# Shaping a minibinder against a Clostridium DjlA domain protein

The surface covered by this binder was mostly helical, with a hydrophobic patch of leucine, isoleucine and tyrosine side chains bordered by acidic and basic residues. It belonged to a co-chaperone DjlA N-terminal domain-containing protein from Clostridium.

Target sequence: MFLKEFNTNEKRAFANLIYMLADVDKVIARNEKKIIKEYLNELEIKEENFSKMTYAEVVYNFKQSSDRIKKIAYFELLGLALVDGNYEEQEIDYLDKVANDLGITRAKKIAFANFFYNFKNIHKVSVIKTEGKEINLEAEAEKLF

The binder, 76 residues long, met this surface with its first and third helices.

Starting design: MDDDEIEALKNMLQNLIKDIEDMMKSGGSSGDVKELYAAAVAIYNSADDKDSDEIFRVVLKLLFKVMKLLRKAKQQ

The two are predicted to dock like this:
């Protein structure tokens, strides 16, 4: 996860993107106290300290950030959405809106989707769960930003 | 329109179609898998005639559905 590159304001804004995704994707909402808790822990945000933002406020915050940070935000949000494997048209619409509002190029959207497609089976082999192999997966993702 | 982007999307579609074909071979085909296959092939055959944003949305939809079906098959 590249979430540790976010500053405090970016972590707050990204946490709001996660909860907005959960509102759109009801499977995430049902299953996701554990996964959302894992993301909030990585963001160093306790759930009781969560500070709500509007979508417009989230976008404004990220527009002040580097292109790298905007790419990381979309990449991590897309990865979270793909974890449950469900299709919801509203989820696709939300992800596309975020990508466009953060200025993610079409070429980059394609590269991110292709990355998750290519590594969809790596969780079957212990690549991600070993310390050296987790580093290798991050090294491959790093090339995309 | 960038030809490299369309080729990347067509390559993803080919890979997704192969995953769906493998699902059809390894278990009795359900109506859902057959419909997914037909949709993927139709988009692949028309990809050069469509806007790449439109094709990306369809590829992402297919990716979601393929990943769900692969996980369900593993849970048996």
């Amino acid at each position: 996860m590249f979430l540790k590159e976010f500053n405090t304001n970016e972590k707050r804004a990204f946490a709001n993107l996660i909860y907005m995704l959960a509102d759109v994707d009801k499977v995430i909402a049902r299953n996701e106290k554990k996964i959302i808790k894992e993301y909030l822990n990585e963001l160093e945000i306790k759930e009781e300290n969560f500070s709500k933002m509007t979508y417009a406020e989230v976008v404004y915050n990220f527009k002040q950030s580097s292109d790298r940070i905007k790419k990381i935000a979309y990449f991590e949000l897309l990865g979270l959405a793909l974890v449950d494997g469900n299709y919801e048209e509203q989820e696709i619409d939300y992800l596309d809106k975020v990508a466009n509002d953060l200025g993610i190029t079409r070429a980059k959207k394609i590269a991110f989707a292709n990355f998750f497609y290519n590594f969809k089976n790596i969780h079957k082999v212990s690549v991600i769960k070993t310390e050296g192999k987790e580093i290798n997966l991050e090294a491959e993702a790093e090339k995309l930003f | 329109m960038d030809d490299d982007e369309i080729e990347a999307l067509k390559n993803m579609l080919q890979n997704l179609i192969k995953d769906i074909e493998d699902m059809m071979k390894s278990g009795g085909s359900s109506g859902d898998v057959k419909e997914l296959y037909a949709a993927a092939v139709a988009i692949y055959n028309s990809a050069d005639d469509k806007d790449s944003d439109e094709i990306f949305r369809v590829v992402l939809k297919l990716l979601f559905k393929v990943m769900k079906l692969l996980r369900k098959a593993k849970q048996q």

Each candidate was made by mutating the incumbent, the best design up to that point, and was compared with it. All structures and binding effects were computed, and none was tested by experiment. Mutations always refer to the binder.

1. Ser52Thr, Arg57Lys and Leu60Ala, all in the third helix, lowered predicted affinity. Thr52 lost the serine's hydrogen bond to target Arg106, and Lys57 kept a salt bridge to target Asp93 but not Glu89. Ala60 gave up the leucine's packing against target Leu78 and only grazed Ile92, probably leaving hydrophobic surface poorly covered. The starting design remained the incumbent.

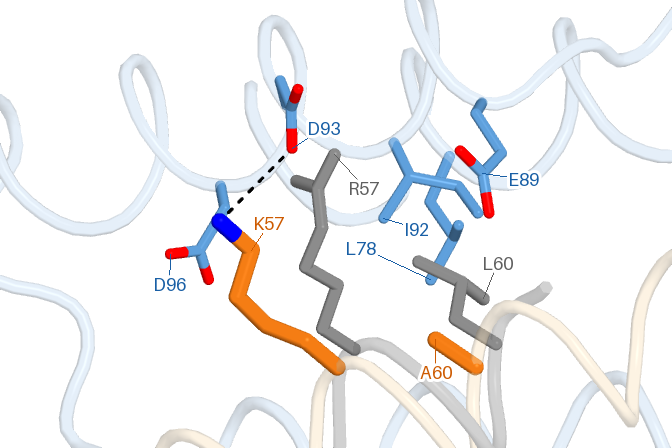
Arg57Lys and Leu60Ala near target Leu78, Glu89, Ile92 and Asp93, with old side chains gray, new ones orange and target residues blue. Dashes in these pictures mark polar contacts in a single prediction; the text follows the consensus of the predictions, so the two can differ.

2. Glu5Ile in the first helix and Lys65Arg in the third were together predicted to be neutral, and were not kept. Ile5 still lay against target Arg106, Ala107 and Ile110, without the glutamate's salt bridge or hydrogen bond, while Arg65 lost touch with target Tyr87. Those lost interactions appeared dispensable in this setting.

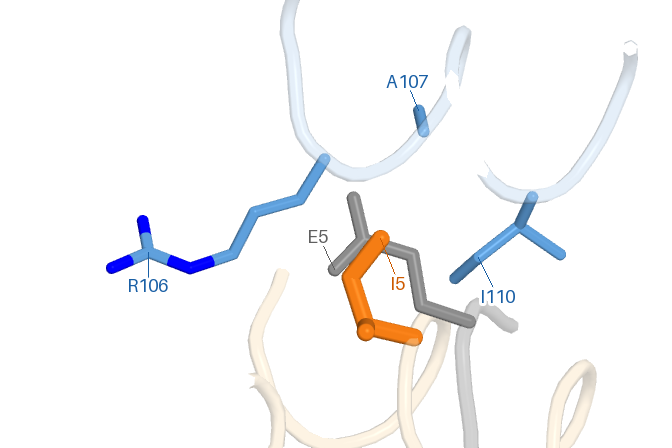
Glu5Ile beside target Arg106, Ala107 and Ile110.

3. With Asp53His and Lys61Gly in the third helix, predicted affinity hardly moved, and the incumbent stayed. His53 replaced a salt bridge to target Arg106 with packing, and Gly61 lost most of the contact with target Tyr87. Neither original side chain seemed essential.

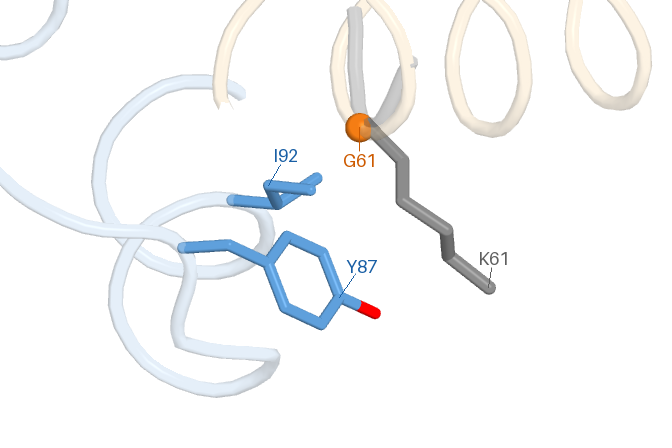
Lys61Gly near target Tyr87 and Ile92.

4. Ser52Asp, Asp53Ser and Arg71Glu were strongly disfavored by the calculation and discarded. The salt bridge to target Arg106 shifted from binder position 53 to 52. Near the far end of the third helix, Arg71 had donated hydrogen bonds to the backbone of target Leu82 and Val83, whereas Glu71 merely brushed target Lys120. A negative charge may have been unwelcome near those backbone oxygens, though its effect was not isolated.

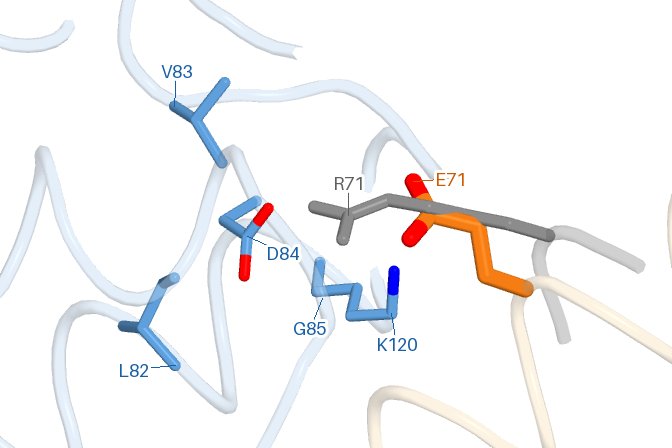
Arg71Glu with target Leu82, Val83, Asp84 and Lys120.

5. Leu63Lys and Phe64Gln, in the middle of the third helix, made predicted affinity fall sharply and were dropped. Phe64 had nestled among target Ala81, Leu82, Tyr87, Ile92 and Leu95. Gln64 instead hydrogen-bonded to target Glu88 and the Tyr87 backbone, and Lys63 lost contact with target Leu82. The new polar interactions apparently could not repay the loss of hydrophobic burial.

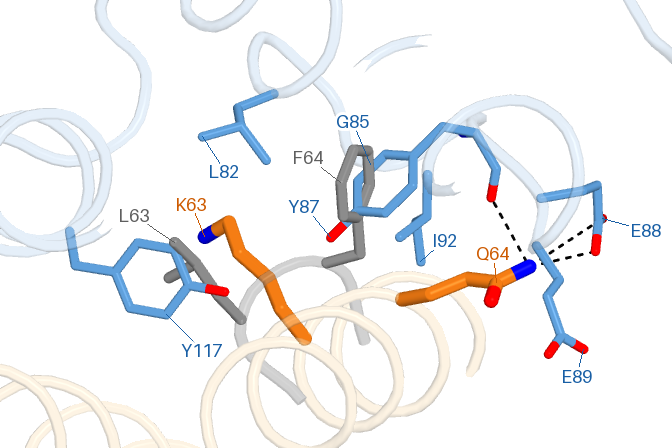
Phe64Gln and Leu63Lys among target Leu82, Tyr87, Glu88, Ile92 and Tyr117.

6. The candidate carrying Leu9Ala and Leu63Phe had lower predicted affinity and was set aside. Phe63 kept the leucine's partners and also reached target Ala113. In the first helix, however, Ala9 scarcely reached target Ile110, and binder Glu5 stopped packing there too. The smaller side chain, the bulkier ring or both may have unsettled that helix.

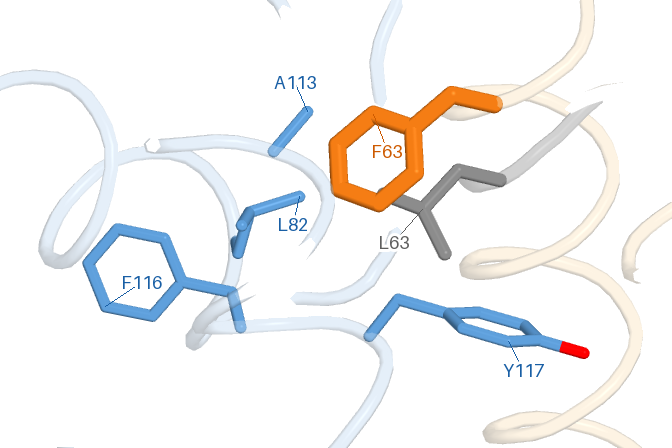
Leu63Phe beside target Leu82, Ala113 and Tyr117.

7. Ser52Val and Arg57Met raised predicted affinity, and this candidate became the incumbent. Val52 rested against target Arg106 without the serine's hydrogen bond. Met57 gave up salt bridges to target Glu89 and Asp93, stayed on Ile92 and added contact with Asp96. Exposed polar interactions compete with water, so nonpolar packing may have been worth more here, although either mutation could have supplied the gain.

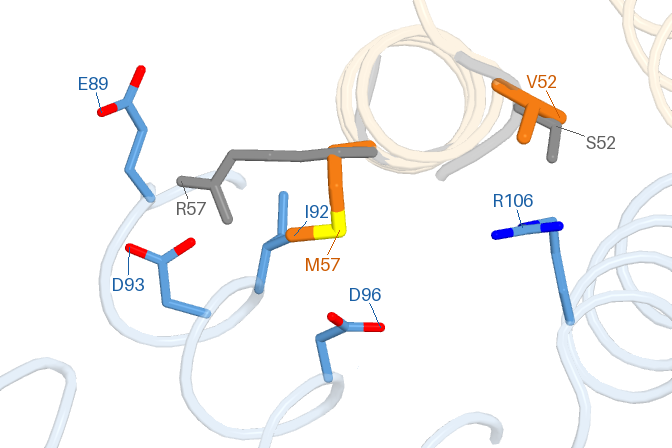
Arg57Met and Ser52Val with target Glu89, Ile92, Asp93, Asp96 and Arg106.

8. Met12Tyr and Leu63Ala were predicted to be strongly deleterious and went no further. In the first helix, Tyr12 added a hydrogen bond to the backbone of target Ala113 and contact with Tyr117. Ala63 lost nearly all the leucine's packing against target Leu82, Ala113 and Tyr117, and binder Asn15 and Asp19 also stopped packing against that tyrosine. Disruption around it plausibly outweighed the additions.

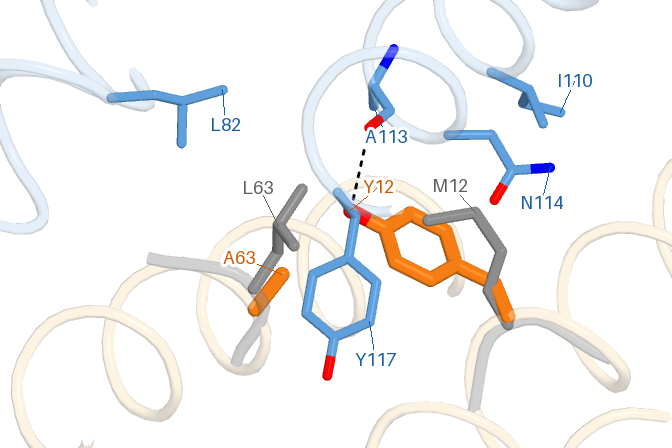
Met12Tyr and Leu63Ala near target Leu82, Ala113, Asn114 and Tyr117.

9. Phe56Met and Lys68His, both in the third helix, left predicted affinity about level, so the incumbent held. Met56 preserved the ring's contacts with target Lys109 and Ile110 and added Arg106, suggesting that a flexible hydrophobic chain could stand in. His68 leaned on target Tyr87, where the lysine had only skimmed Gly85, with no evident net benefit.

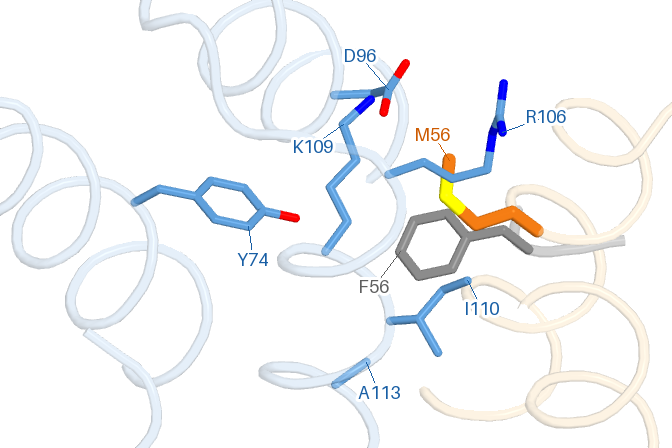
Phe56Met beside target Arg106, Lys109 and Ile110.

10. After Leu9His and Leu60Ile, predicted affinity was much lower, and both were abandoned. His9 still touched target Ile110, but nearby binder Glu5 lost packing and its hydrogen bond to the target's Ala107 backbone. Ile60 made only glancing contact with target Ile92, against which the leucine had packed. Added polarity at position 9 and altered branching at position 60 were both plausible causes.

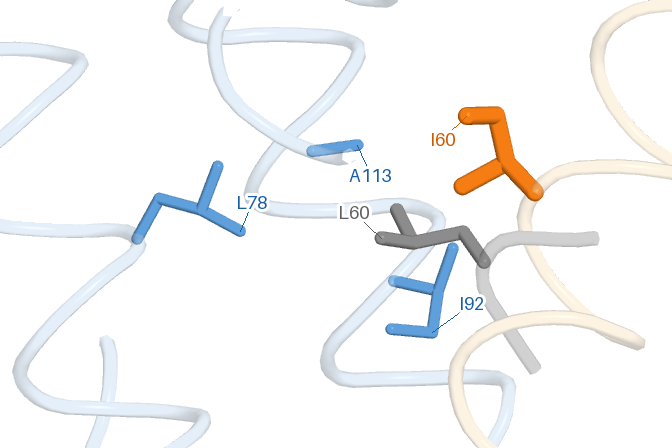
Leu60Ile near target Leu78, Ile92 and Ala113.

11. Leu16Phe, Leu70Lys and Arg71Leu came out neutral in the calculation and were not adopted. Phe16 kept the first helix's contact with target Tyr117, while Lys70 traded packing against target Lys120 for a hydrogen bond to Asn121. Leu71 lost the arginine's hydrogen bonds to the target backbone, suggesting that their loss alone did not explain the earlier fall with Arg71Glu.

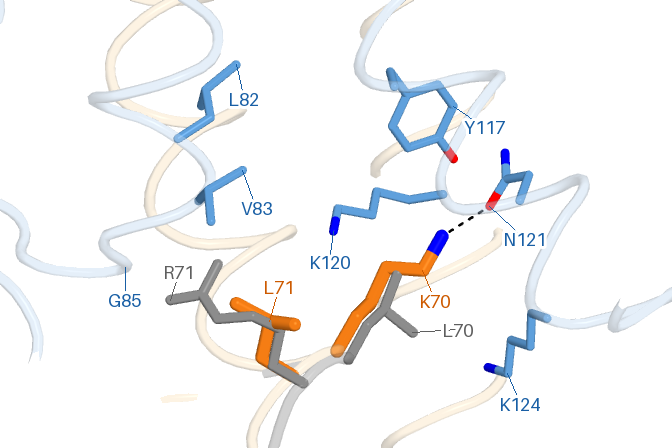
Arg71Leu and Leu70Lys with target Leu82, Val83, Lys120 and Asn121.

12. Asp53Lys, Phe56Leu and Lys74Phe were disfavored by the calculation, leaving the incumbent in place. Lys53 removed a salt bridge and put a like charge near target Arg106. Leu56 retained contact with target Lys109 and Ile110, and Phe74, near the binder's end, found no stable partner where the lysine had grazed target Asn121. Since histidine had been tolerated at position 53, repulsion seemed a likelier cause than the missing bridge.

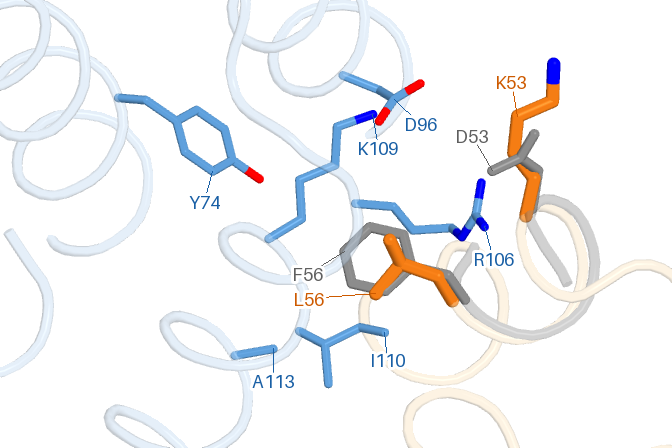
Phe56Leu and Asp53Lys near target Arg106, Lys109 and Ile110.

13. With Glu5Asp, Ile55Leu and Lys68Asn, predicted affinity rose, and all three were carried forward. The shorter Asp5 kept the salt bridge to target Arg106 but lost the hydrogen bond to Ala107. Asn68 turned a faint contact with target Gly85, a loop residue, into packing and a backbone hydrogen bond, which may have helped. Neither side chain at position 55 steadily touched the target, so contacts could not explain any contribution from it.

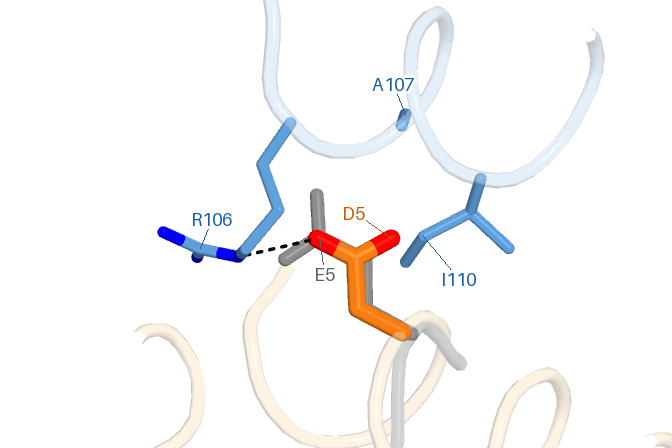
Glu5Asp beside target Arg106, Ala107 and Ile110.

14. Asp2Glu, Phe56Asn and Phe64Val were predicted to be deleterious and were rejected. Glu2, at the start of the first helix, lost a salt bridge to target Arg106, and Asn56 hardly reached target Lys109 and Ile110. Of the hydrophobic cluster that had surrounded Phe64, Val64 retained only target Ile92. New salt bridges from binder Lys61 and Lys65 apparently could not compensate.

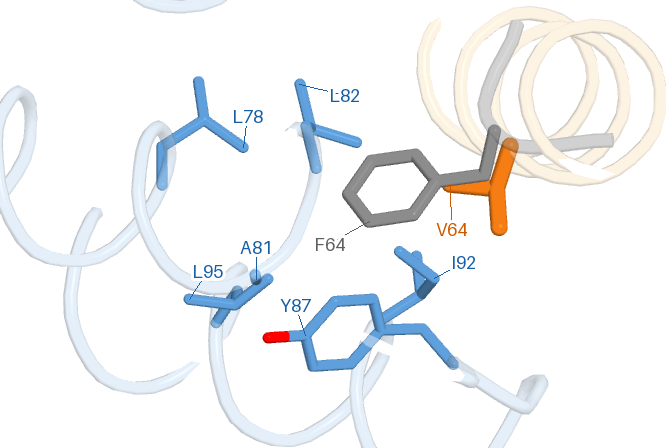
Phe64Val among target Leu78, Ala81, Leu82, Tyr87, Ile92 and Leu95.

15. Pairing Leu63Trp with Phe64Val lowered predicted affinity, and the incumbent was retained. Trp63 stayed on target Tyr117 and exchanged Ala113 for Leu82, while Val64 again packed only against target Ile92. Extra bulk next door did not seem to replace the ring at position 64.

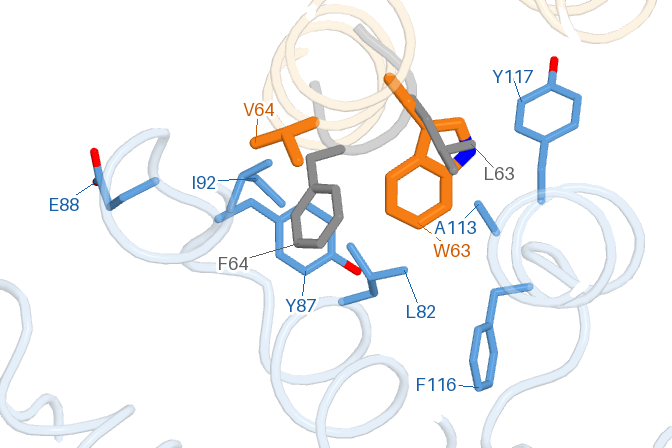
Phe64Val and Leu63Trp with target Leu82, Tyr87, Ile92, Ala113 and Tyr117.

16. Asn15Lys and Lys61Arg were favored by the calculation and entered the incumbent. Lys15 exchanged the asparagine's contacts with target Tyr117 for hydrogen bonds to Asn114 and Asn118. Arg61 kept the lysine's contacts with target Glu89 and Ile92 and added a salt bridge to Asp93, perhaps because its broad charged group could span both acids. Binder Leu63 and Val66 also gained packing, while Asn68 lost its hydrogen bond, so the gain had no single clear source.

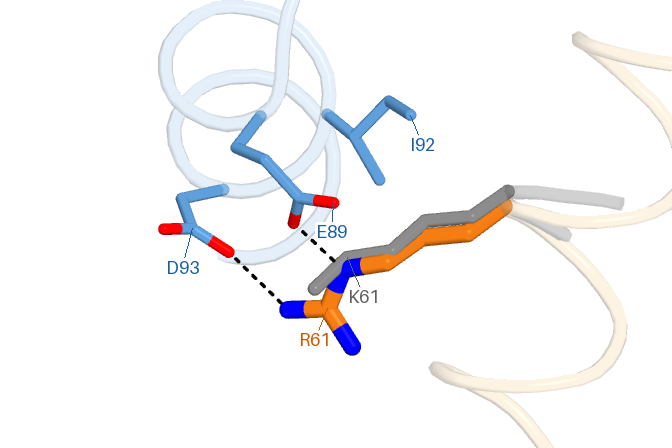
Lys61Arg beside target Glu89, Ile92 and Asp93.

That last candidate was the best overall, with far higher predicted affinity than the start and a confidently modeled interface. It carried Glu5Asp, Asn15Lys, Ser52Val, Ile55Leu, Arg57Met, Lys61Arg and Lys68Asn.

Final design: MDDDDIEALKNMLQKLIKDIEDMMKSGGSSGDVKELYAAAVAIYNSADDKDVDELFMVVLRLLFKVMNLLRKAKQQ

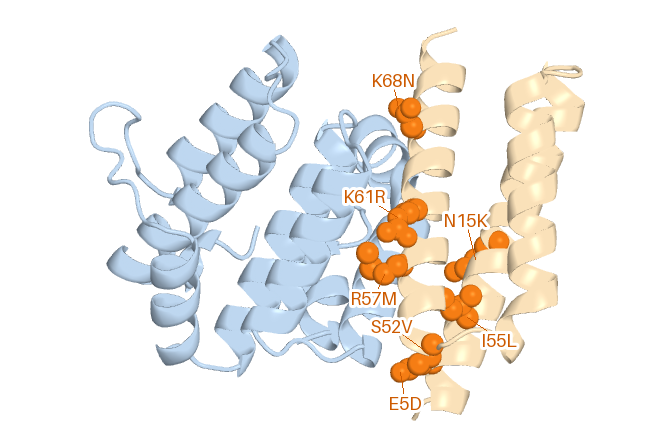
The final complex, with the target pale blue, the binder pale orange and side chains that differ from the start as orange spheres.

The predictions favored a closely fitted hydrophobic center: binder Phe64 among target Leu78, Leu82, Tyr87 and Ile92, Leu63 against target Leu82, Ala113 and Tyr117, Leu60 on target Ile92, and Leu9 on target Ile110. Every candidate that altered one of these binder residues was disfavored, although mutations always came in groups. Binder position 56 appeared to suit phenylalanine or methionine.

Around that center, the calculation favored nonpolar side chains at binder positions 52 and 57, arginine at 61 facing target Glu89 and Asp93, and lysine at 15 near target Asn114 and Asn118. Acids at binder positions 2, 5 and 53 complemented target Arg106, though the latter two could be replaced without a predicted cost. The predictions argued against shrinking, reshaping or adding polarity to the central side chains and, more tentatively, against a positive charge at binder position 53 or a negative one at 71.